# Fitting an antibody to the helices of exodeoxyribonuclease 7 small subunit

A helical surface that mixes leucines and alanines with charged side chains poses a chemical problem: a binder must cover the nonpolar patches without burying charges that have no partner. The antibody Fv variants compared here faced such a site on the exodeoxyribonuclease 7 small subunit from Alphaproteobacteria. All complexes were modeled, and the binding outcomes were predicted from them rather than measured.

Target sequence: MADDIAEMSFEAAMAELEKLVTQLDSGDVPLEESIALYERGALLKAHCEAKLKAAEERVEQITLRDGQPTGTTRSDVS

Starting antibody: VH: EVTLKESGPALVKPTQTLTLTCTFSGFSLTTDFIGVGWIRQPPGKALEWLANILWKDKKYYNPSLKNRLTISKDTSKNQVVLTMTNMDPVDTATYYCARSLMGFLDVWGQGTMVTVSS VL: DIQMTQSPSSLSASVGDRVTITCLASEDISIFLAWYQQKPGKAPKLLIYAAGMLQSGVPSRFSGSGSGTDYTLTISSLQPEDFATYYCQQTAKYPHTFGGGTKVEIK

The two are predicted to dock like this:
């Protein structure tokens, strides 16, 4: 498992964030573990936002702006 | 309440091996995404990261100290141990352990000064 | 390794001043940047993590900003207890390198 969020692609970070949100929403995570999961979710979200902002600033590669794959230039901006 | 405390010798001779123990309380290394890191600071100089050990026993070392560092944990004793071989006077520093949450060092020990006499 | 260039290396300011400290990364670190405060003879204390997230118990006069390679710590109104050395650290890629520090002196 990658412990460095910074190396994750946007898609991998989004997938993990969705899993963490579902896990926290279920209500069966102990409080101490919930805090660590919540912090990780906040970092995953911030990382995704930074990648989207970087993509939007590159005029020619705006596929990430829509959050949908749209073409053959689907490359990670990491 | 989260606390960490470093222990080990204050004085080490050149070429000897330094062993430092971090004893902590208020958290467990079995909690996801938690780790313990070691950082040193020579007198009057900047902080230098040495090593991290994570909850899954994953270990990372500063490559500038390649092959000199070993980190291990004993989760039943709430301890992390750092071993540094072939000590030299340039390794004289205050050594800290700290709790790592995804790389961010959110609680620090008070530090222990290690002098390498020459 | 990612080099962290911190500036200025020292500064003097008066109580009430707005203080800005800069940290530049040699490559993109996304938002994985922390700021620490260290007072003489004490261990460092985490102020800001993930570039802009304020650590619990840290006064709101401290703020962080930036993404990519350029990061800033701001103290909006300097207080006497803020006399310290400040370090940035990147946590994007191992080794988790620190900046060289900024000594803030009250004058």
């Amino acid at each position: 498992m990658a412990d460095d969020i910074a190396e994750m692609s946007f898609e991998a970070a989004m997938a993990e964030l969705e899993k963490l949100v579902t896990q926290l929403d279920s209500g069966d995570v102990p409080l101490e573990e919930s805090i660590a999961l919540y912090e990780r979710g906040a970092l995953l979200k911030a990382h995704c936002e930074a990648k989207l902002k970087a993509a939007e600033e590159r005029v020619e590669q705006i596929t990430l702006r829509d959050g949908q794959p749209t073409g053959t230039t689907r490359s990670d901006v990491s | 309440e989260v606390t960490l405390k470093e222990s080990g010798p204050a004085l080490v001779k050149p070429t000897q091996t330094l062993t430092l123990t971090c004893t902590f309380s208020g958290f467990s290394l079995t909690t996801d995404f938690i780790g313990v890191g070691w950082i040193r600071q020579p007198p009057g100089k900047a902080l230098e990261w040495l090593a991290n050990i994570l909850w899954k026993d994953k270990k990372y070392y500063n490559p500038s100290l390649k092959n000199r560092l070993t980190i291990s944990k004993d989760t039943s004793k709430n301890q992390v141990v750092l071993t540094m071989t072939n000590m030299d006077p340039v390794d004289t520093a205050t050594y800290y352990c700290a709790r790592s949450l995804m790389g961010f060092l959110d609680v620090w020990g008070q530090g222990t000064m290690v002098t390498v006499s020459s | 390794d990612i080099q962290m260039t911190q500036s200025p290396s020292s500064l003097s300011a008066s109580v009430g001043d707005r203080v800005t400290i800069t940290c530049l990364a040699s490559e993109d670190i996304s938002i994985f940047l922390a700021w620490y405060q260290q007072k003489p003879g004490k261990a460092p204390k985490l102020l800001i993590y993930a570039a802009g997230m304020l650590q619990s118990g840290v006064p709101s006069r401290f703020s962080g900003s930036g993404s990519g390679t350029d990061y800033t710590l701001t103290i909006s109104s300097l207080q006497p207890e803020d006399f310290a050395t400040y370090y940035c650290q990147q946590t994007a890629k191992y080794p988790h390198t620190f900046g060289g520090g900024t000594k803030v002196e009250i004058k």

Residues are numbered sequentially along each chain, not by an antibody scheme. Each trial was built on and compared with the parent sequence, meaning the best design up to that point.

## The contacts around target Leu43

Trial 1 combined heavy-chain Phe104Ile with light-chain Ile31Val and was predicted to bind far worse. In the parent sequence, the phenylalanine rested on target Leu43 and the isoleucine on target Ala46. The variant could not be placed reliably on the target. Both replacements were smaller, so lost nonpolar contact was a plausible cause at either position.

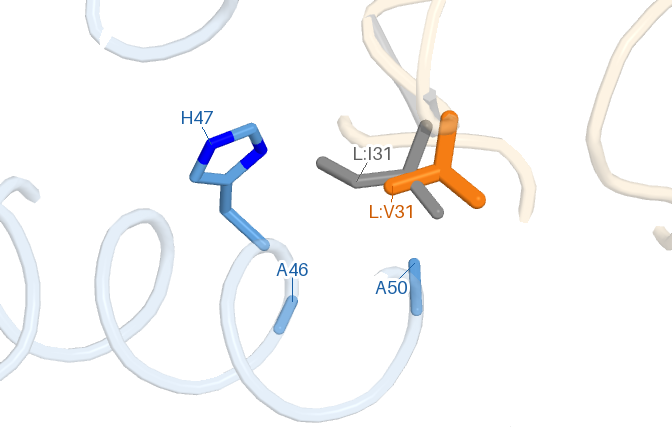
Light-chain Ile31Val is overlaid on the parent pose, with the old side chain gray, the new one orange, and target Ala46, His47 and Ala50 blue. Only one of the repeated predictions is pictured each time, with dashes for its possible hydrogen bonds; the text goes by what most predictions agree on, which may be fewer bonds.

In trial 2, heavy-chain Met102Lys and light-chain Phe32Ile were expected to reduce affinity sharply. The methionine had touched target Glu39, Arg40 and Leu43, while the phenylalanine had spanned target Ile5, Ala6, Leu43 and His47. No trustworthy arrangement emerged for the variant. A positive charge beside the arginine, the loss of a broad ring, or both may have been responsible.

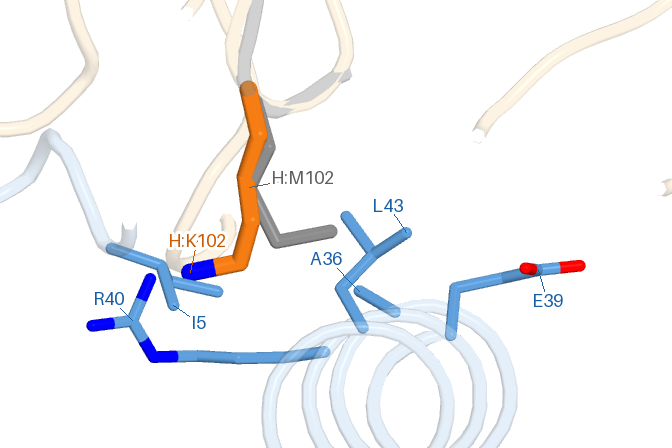
Heavy-chain Met102Lys is overlaid on the parent pose near target Glu39, Arg40 and Leu43.

## The light chain and CDR-H2

Light-chain Thr91Val, in trial 3, was predicted to improve binding and entered the parent sequence. The threonine had only grazed target Asp4, and the valine made no lasting target contact, so direct contacts did not explain the result. Elsewhere, heavy-chain Trp55 gained packing against target Met1 and light-chain Tyr94 against target Asp3, suggesting an indirect effect on loop position.

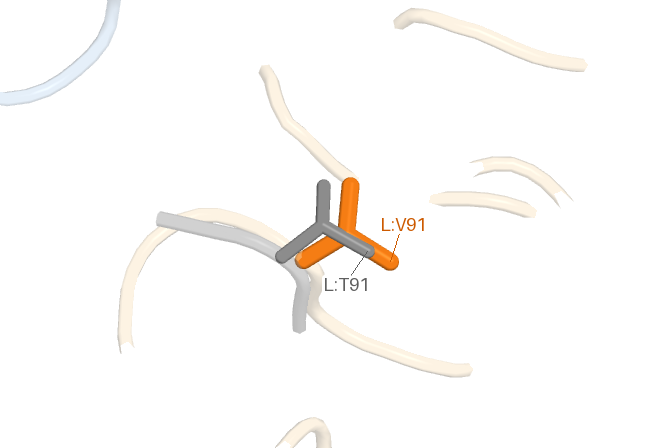
Light-chain Thr91Val is shown with no target residue close enough to draw.

Trial 4 made light-chain Tyr49Phe, which was predicted to destabilize the complex severely. This framework tyrosine had formed a hydrogen bond with target Glu39, and the variant's binding position was uncertain. Because phenylalanine lacks only the hydroxyl, the likeliest explanation was that the target carboxylate needed its hydrogen-bond donor.

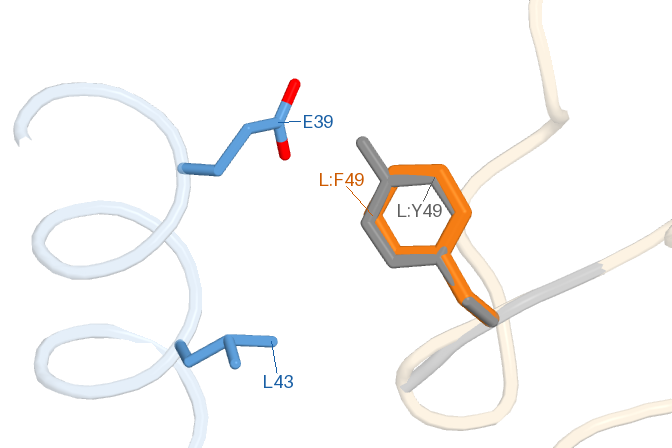
Light-chain Tyr49Phe is overlaid on the parent pose beside target Glu39 and Leu43.

Heavy-chain Trp55Val and light-chain Ala92Leu, paired in trial 5, were predicted to impair binding greatly. The tryptophan had lain against target Met1, and the alanine had brushed target Asp3 and Ala6. Removing a large ring could have left a gap, and enlarging the alanine could have caused crowding, but without a dependable model neither idea could be checked.

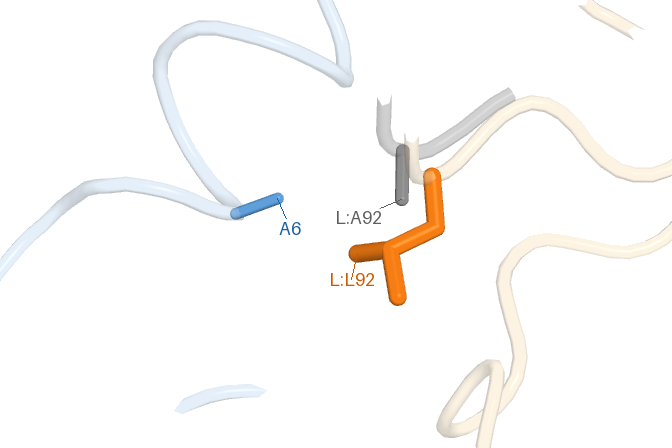
Light-chain Ala92Leu appears beside target Ala6.

## The heavy-chain loops along the helix and N-terminus

Trial 6 introduced heavy-chain Leu101Phe with light-chain Tyr94Asn. The pair was expected to enhance affinity and was carried forward. Where the leucine had met target Glu39, the phenylalanine also reached target Ala36. The light-chain mutation gave up a hydrogen bond and packing with target Asp3. Alanine leaves room on a helix for a flat ring, which may have helped, although neither mutation was tested alone.

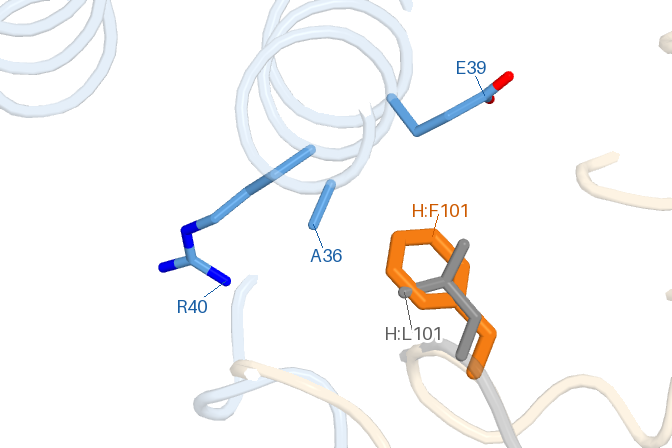
Heavy-chain Leu101Phe is shown with target Ala36, Glu39 and Arg40.

With heavy-chain Leu54Phe and Phe101Val, trial 7 was predicted to bind worse. Heavy-chain position 54 still touched target Met1, but the valine lost the ring's hold on target Ala36 and Glu39. Heavy-chain Phe33 also slipped off target Ala36. Valine was probably too short, though the accompanying mutation could have contributed.

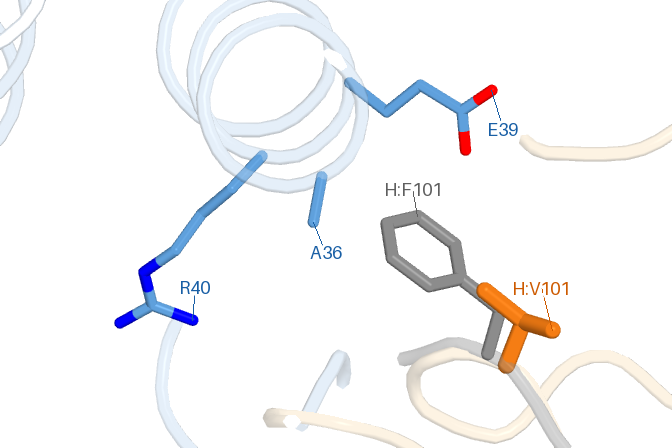
Heavy-chain Phe101Val is shown with target Ala36, Glu39 and Arg40.

Trial 8 joined heavy-chain Leu54Lys and Phe104Ile, and a large loss of affinity was expected. The original residues had contacted target Met1 and Leu43, respectively, whereas the variant had no convincing placement. Heavy-chain Phe104Ile had now appeared in two steep predicted losses, which cast suspicion on it without isolating it.

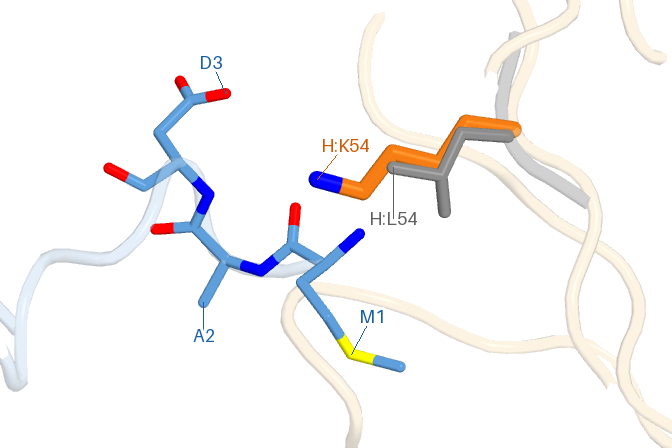
Heavy-chain Leu54Lys is overlaid on the parent pose near target Met1, Ala2 and Asp3.

In trial 9, heavy-chain Asp32Ser and Met102Glu were predicted to stabilize the complex, and both joined the parent sequence. The aspartate had held a negative charge near target Glu33, whereas serine hydrogen-bonded to that residue through side chain and backbone.

The methionine had packed against target Ile5, Arg40 and Leu43. Glutamate kept the leucine contact, formed a salt bridge with the arginine, lay against target Met1, and hydrogen-bonded to the backbone of target Met1 and Ala2. It also came near the like charge of target Asp4. Better polar pairing at either mutated position could have outweighed that repulsion.

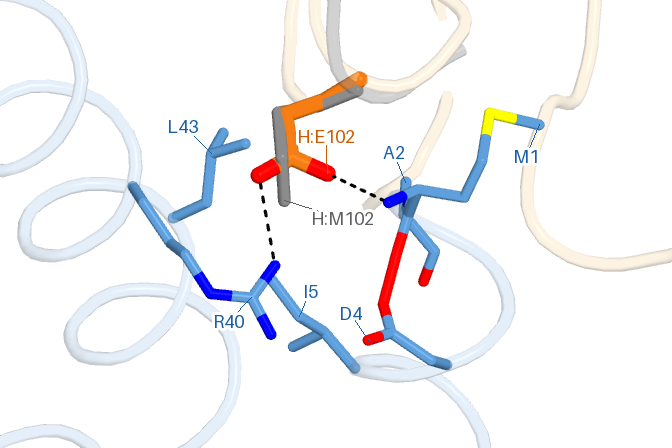
Heavy-chain Met102Glu appears among target Met1, Ala2, Asp4, Ile5, Arg40 and Leu43.

## CDR-L1, CDR-H3 and their neighbors

Light-chain Ser30Phe and His96Val were predicted to impair binding in trial 10. The first exchanged a hydrogen bond to target His47 for packing against target Ala6. The second turned a glancing contact with target Met1 into a firmer one. Meanwhile, heavy-chain Phe33 lost target Ala36 and Leu37. The new nonpolar contacts apparently did not repay what was lost.

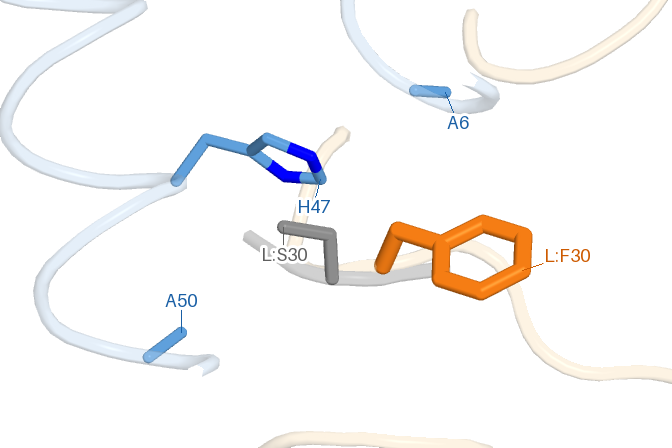
Light-chain Ser30Phe is shown near target Ala6, His47 and Ala50.

Trial 11 tested heavy-chain Phe101Asn and Glu102Met, which together were expected to reduce affinity. Asparagine replaced the ring's packing with a hydrogen bond to target Glu39, while light-chain Tyr49 lost its own bond to that residue. Methionine still touched target Arg40 and Leu43, but lacked the salt bridge and the hydrogen bond to target Met1. Either set of losses could have accounted for the result.

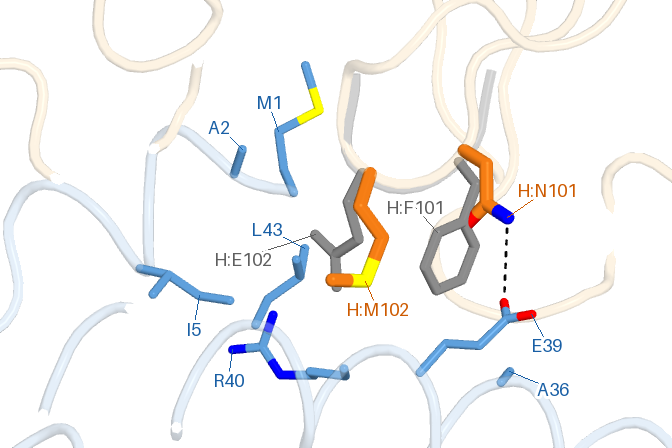
Heavy-chain Phe101Asn and Glu102Met appear with target Met1, Ala2, Ala36, Glu39, Arg40 and Leu43.

For heavy-chain Phe33Trp with light-chain Ile31Leu, in trial 12, the prediction was much worse binding. The phenylalanine had covered target Ala36, Leu37 and Arg40, but tryptophan retained only the arginine. The light-chain contact moved from target Ala46 to Ala50, and heavy-chain Glu102 lost its grip on target Met1. Both mutations preserved hydrophobic character, so shape seemed to matter in at least one.

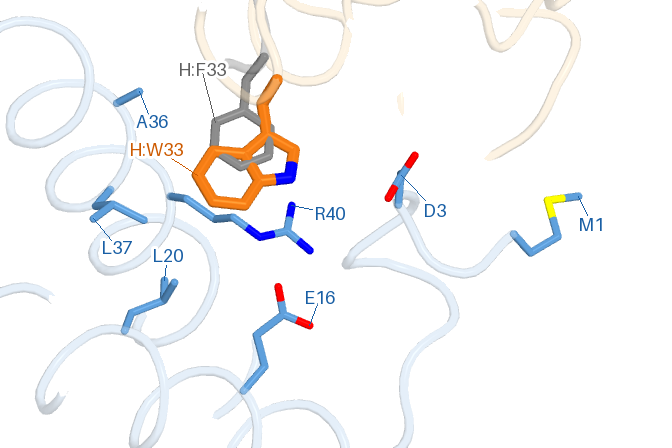
Heavy-chain Phe33Trp is shown with target residues including Ala36, Leu37 and Arg40.

## The surfaces facing target Met1 and His47

Trial 13, heavy-chain Leu54Asn, was predicted to leave binding about the same and was not retained. Asparagine gave up the leucine's contact with target Met1, while heavy-chain Asn52 and light-chain His96 picked that residue up. The target's terminus may have been flexible enough to settle against other partners.

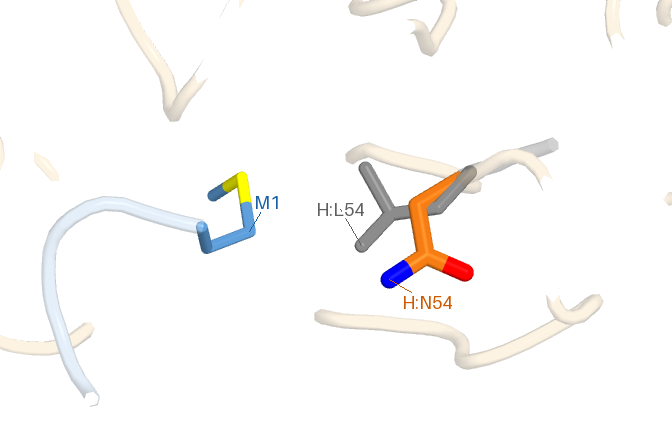
Heavy-chain Leu54Asn appears beside target Met1.

Light-chain Ser30Asp was predicted to destabilize the complex in trial 14. Aspartate kept the hydrogen bond to target His47 and added packing there, but light-chain Phe32 lost its contact with the same histidine. The larger, charged side chain may have disturbed its neighbor or paid more to shed water.

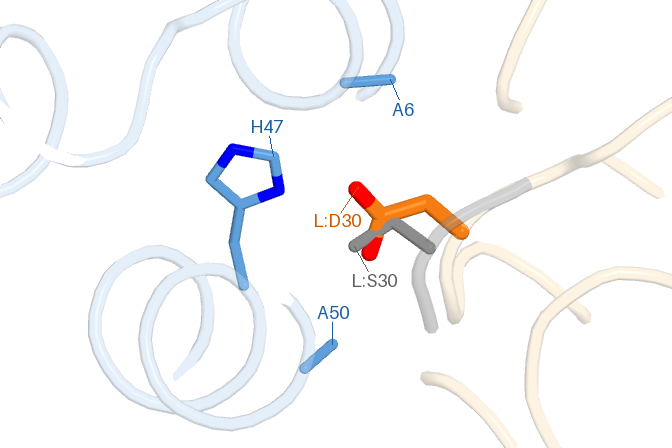
Light-chain Ser30Asp is shown near target Ala6, His47 and Ala50.

In trial 15, heavy-chain Tyr60Val was expected to leave affinity essentially unchanged, and the parent sequence stayed as it was. The tyrosine's contact with target Met1 disappeared. Heavy-chain Glu102 lost its backbone-to-backbone bond with target Ala2 but also escaped the nearby charge of target Asp4, so these effects may have offset each other.

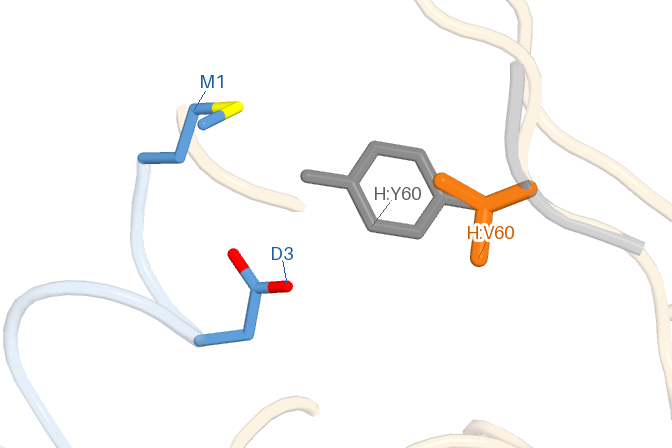
Heavy-chain Tyr60Val appears with target Met1 and Asp3.

Trial 16 combined heavy-chain Glu102Asp with light-chain Ser30Glu and was predicted to bind worse. Aspartate preserved the salt bridge to target Arg40 but lost the side-chain hydrogen bonds to the backbone of target Met1 and Ala2, presumably because it was shorter. The light-chain glutamate still bonded to target His47 and packed against it and target Ala50. Since an acid there had already impaired predicted binding, either mutation could have been responsible.

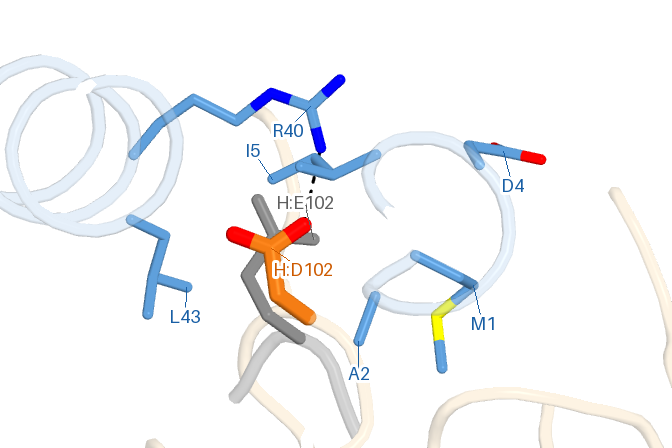
Heavy-chain Glu102Asp appears among target Met1, Ala2, Asp4, Ile5, Arg40 and Leu43.

Heavy-chain Tyr60His and light-chain Phe32Tyr, in trial 17, were predicted to destabilize the complex greatly. The histidine made no sustained contact with target Met1. The new tyrosine hydrogen-bonded to target His47 but lost target Ala2, and heavy-chain Glu102 lost hydrogen bonds to the target's N-terminal backbone. Because heavy-chain position 60 had tolerated valine, the added light-chain hydroxyl was the likelier cause, though it was not tested alone.

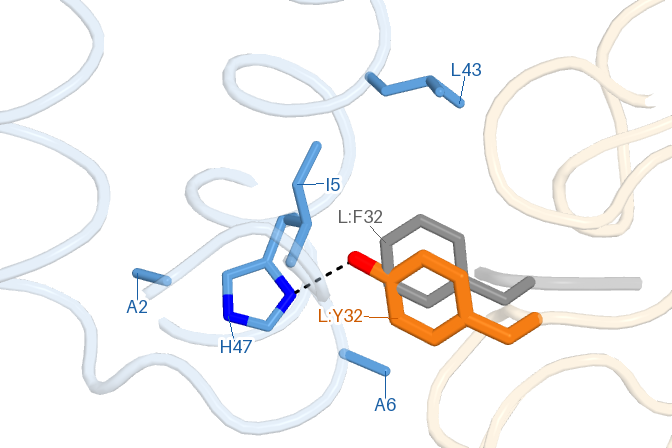
Light-chain Phe32Tyr is shown with target Ala2, Ile5, Ala6, Leu43 and His47.

## The whole interface

The best design overall came from trial 9 and was predicted to bind far better than the starting antibody. It carried heavy-chain Asp32Ser, Leu101Phe and Met102Glu, with light-chain Thr91Val and Tyr94Asn.

Final antibody: VH: EVTLKESGPALVKPTQTLTLTCTFSGFSLTTSFIGVGWIRQPPGKALEWLANILWKDKKYYNPSLKNRLTISKDTSKNQVVLTMTNMDPVDTATYYCARSFEGFLDVWGQGTMVTVSS VL: DIQMTQSPSSLSASVGDRVTITCLASEDISIFLAWYQQKPGKAPKLLIYAAGMLQSGVPSRFSGSGSGTDYTLTISSLQPEDFATYYCQQVAKNPHTFGGGTKVEIK

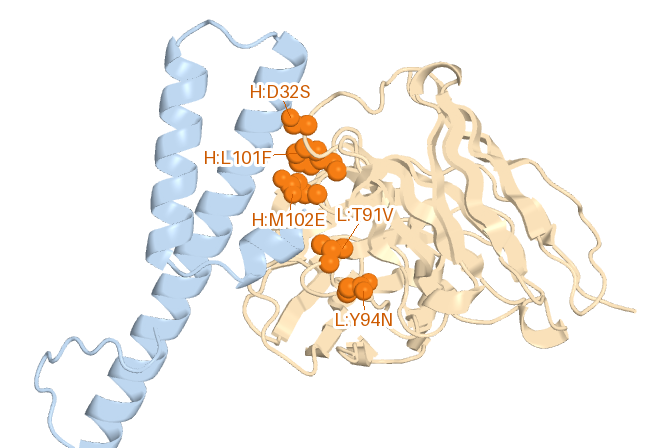
The final complex is shown with the target pale blue, the antibody pale orange, and side chains that differ from the start as orange spheres.

Along the target's helices, the predictions favored designs with phenylalanine at heavy-chain positions 33, 101 and 104, covering the face from target Ala36 to Leu43. They also favored keeping light-chain Ile31 against target Ala46, and light-chain Phe32 between the target's N-terminal segment and its His47. These preferences rested on paired mutations.

Among polar contacts, the favored design placed heavy-chain Ser32 beside target Glu33 and used heavy-chain Glu102 to reach both target Arg40 and the N-terminal backbone. Single mutations gave the clearest support to three light-chain residues: Tyr49 with its hydroxyl on target Glu39, a small neutral Ser30 beside target His47, and Val91 just off the interface.

Heavy-chain positions 54 and 60 could each give up contact with target Met1 at little predicted cost. Elsewhere, the predictions argued against shrinking the central rings, removing the donor to target Glu39, putting an acid at light-chain position 30, or assuming that a larger ring or an extra hydrogen bond would improve the fit.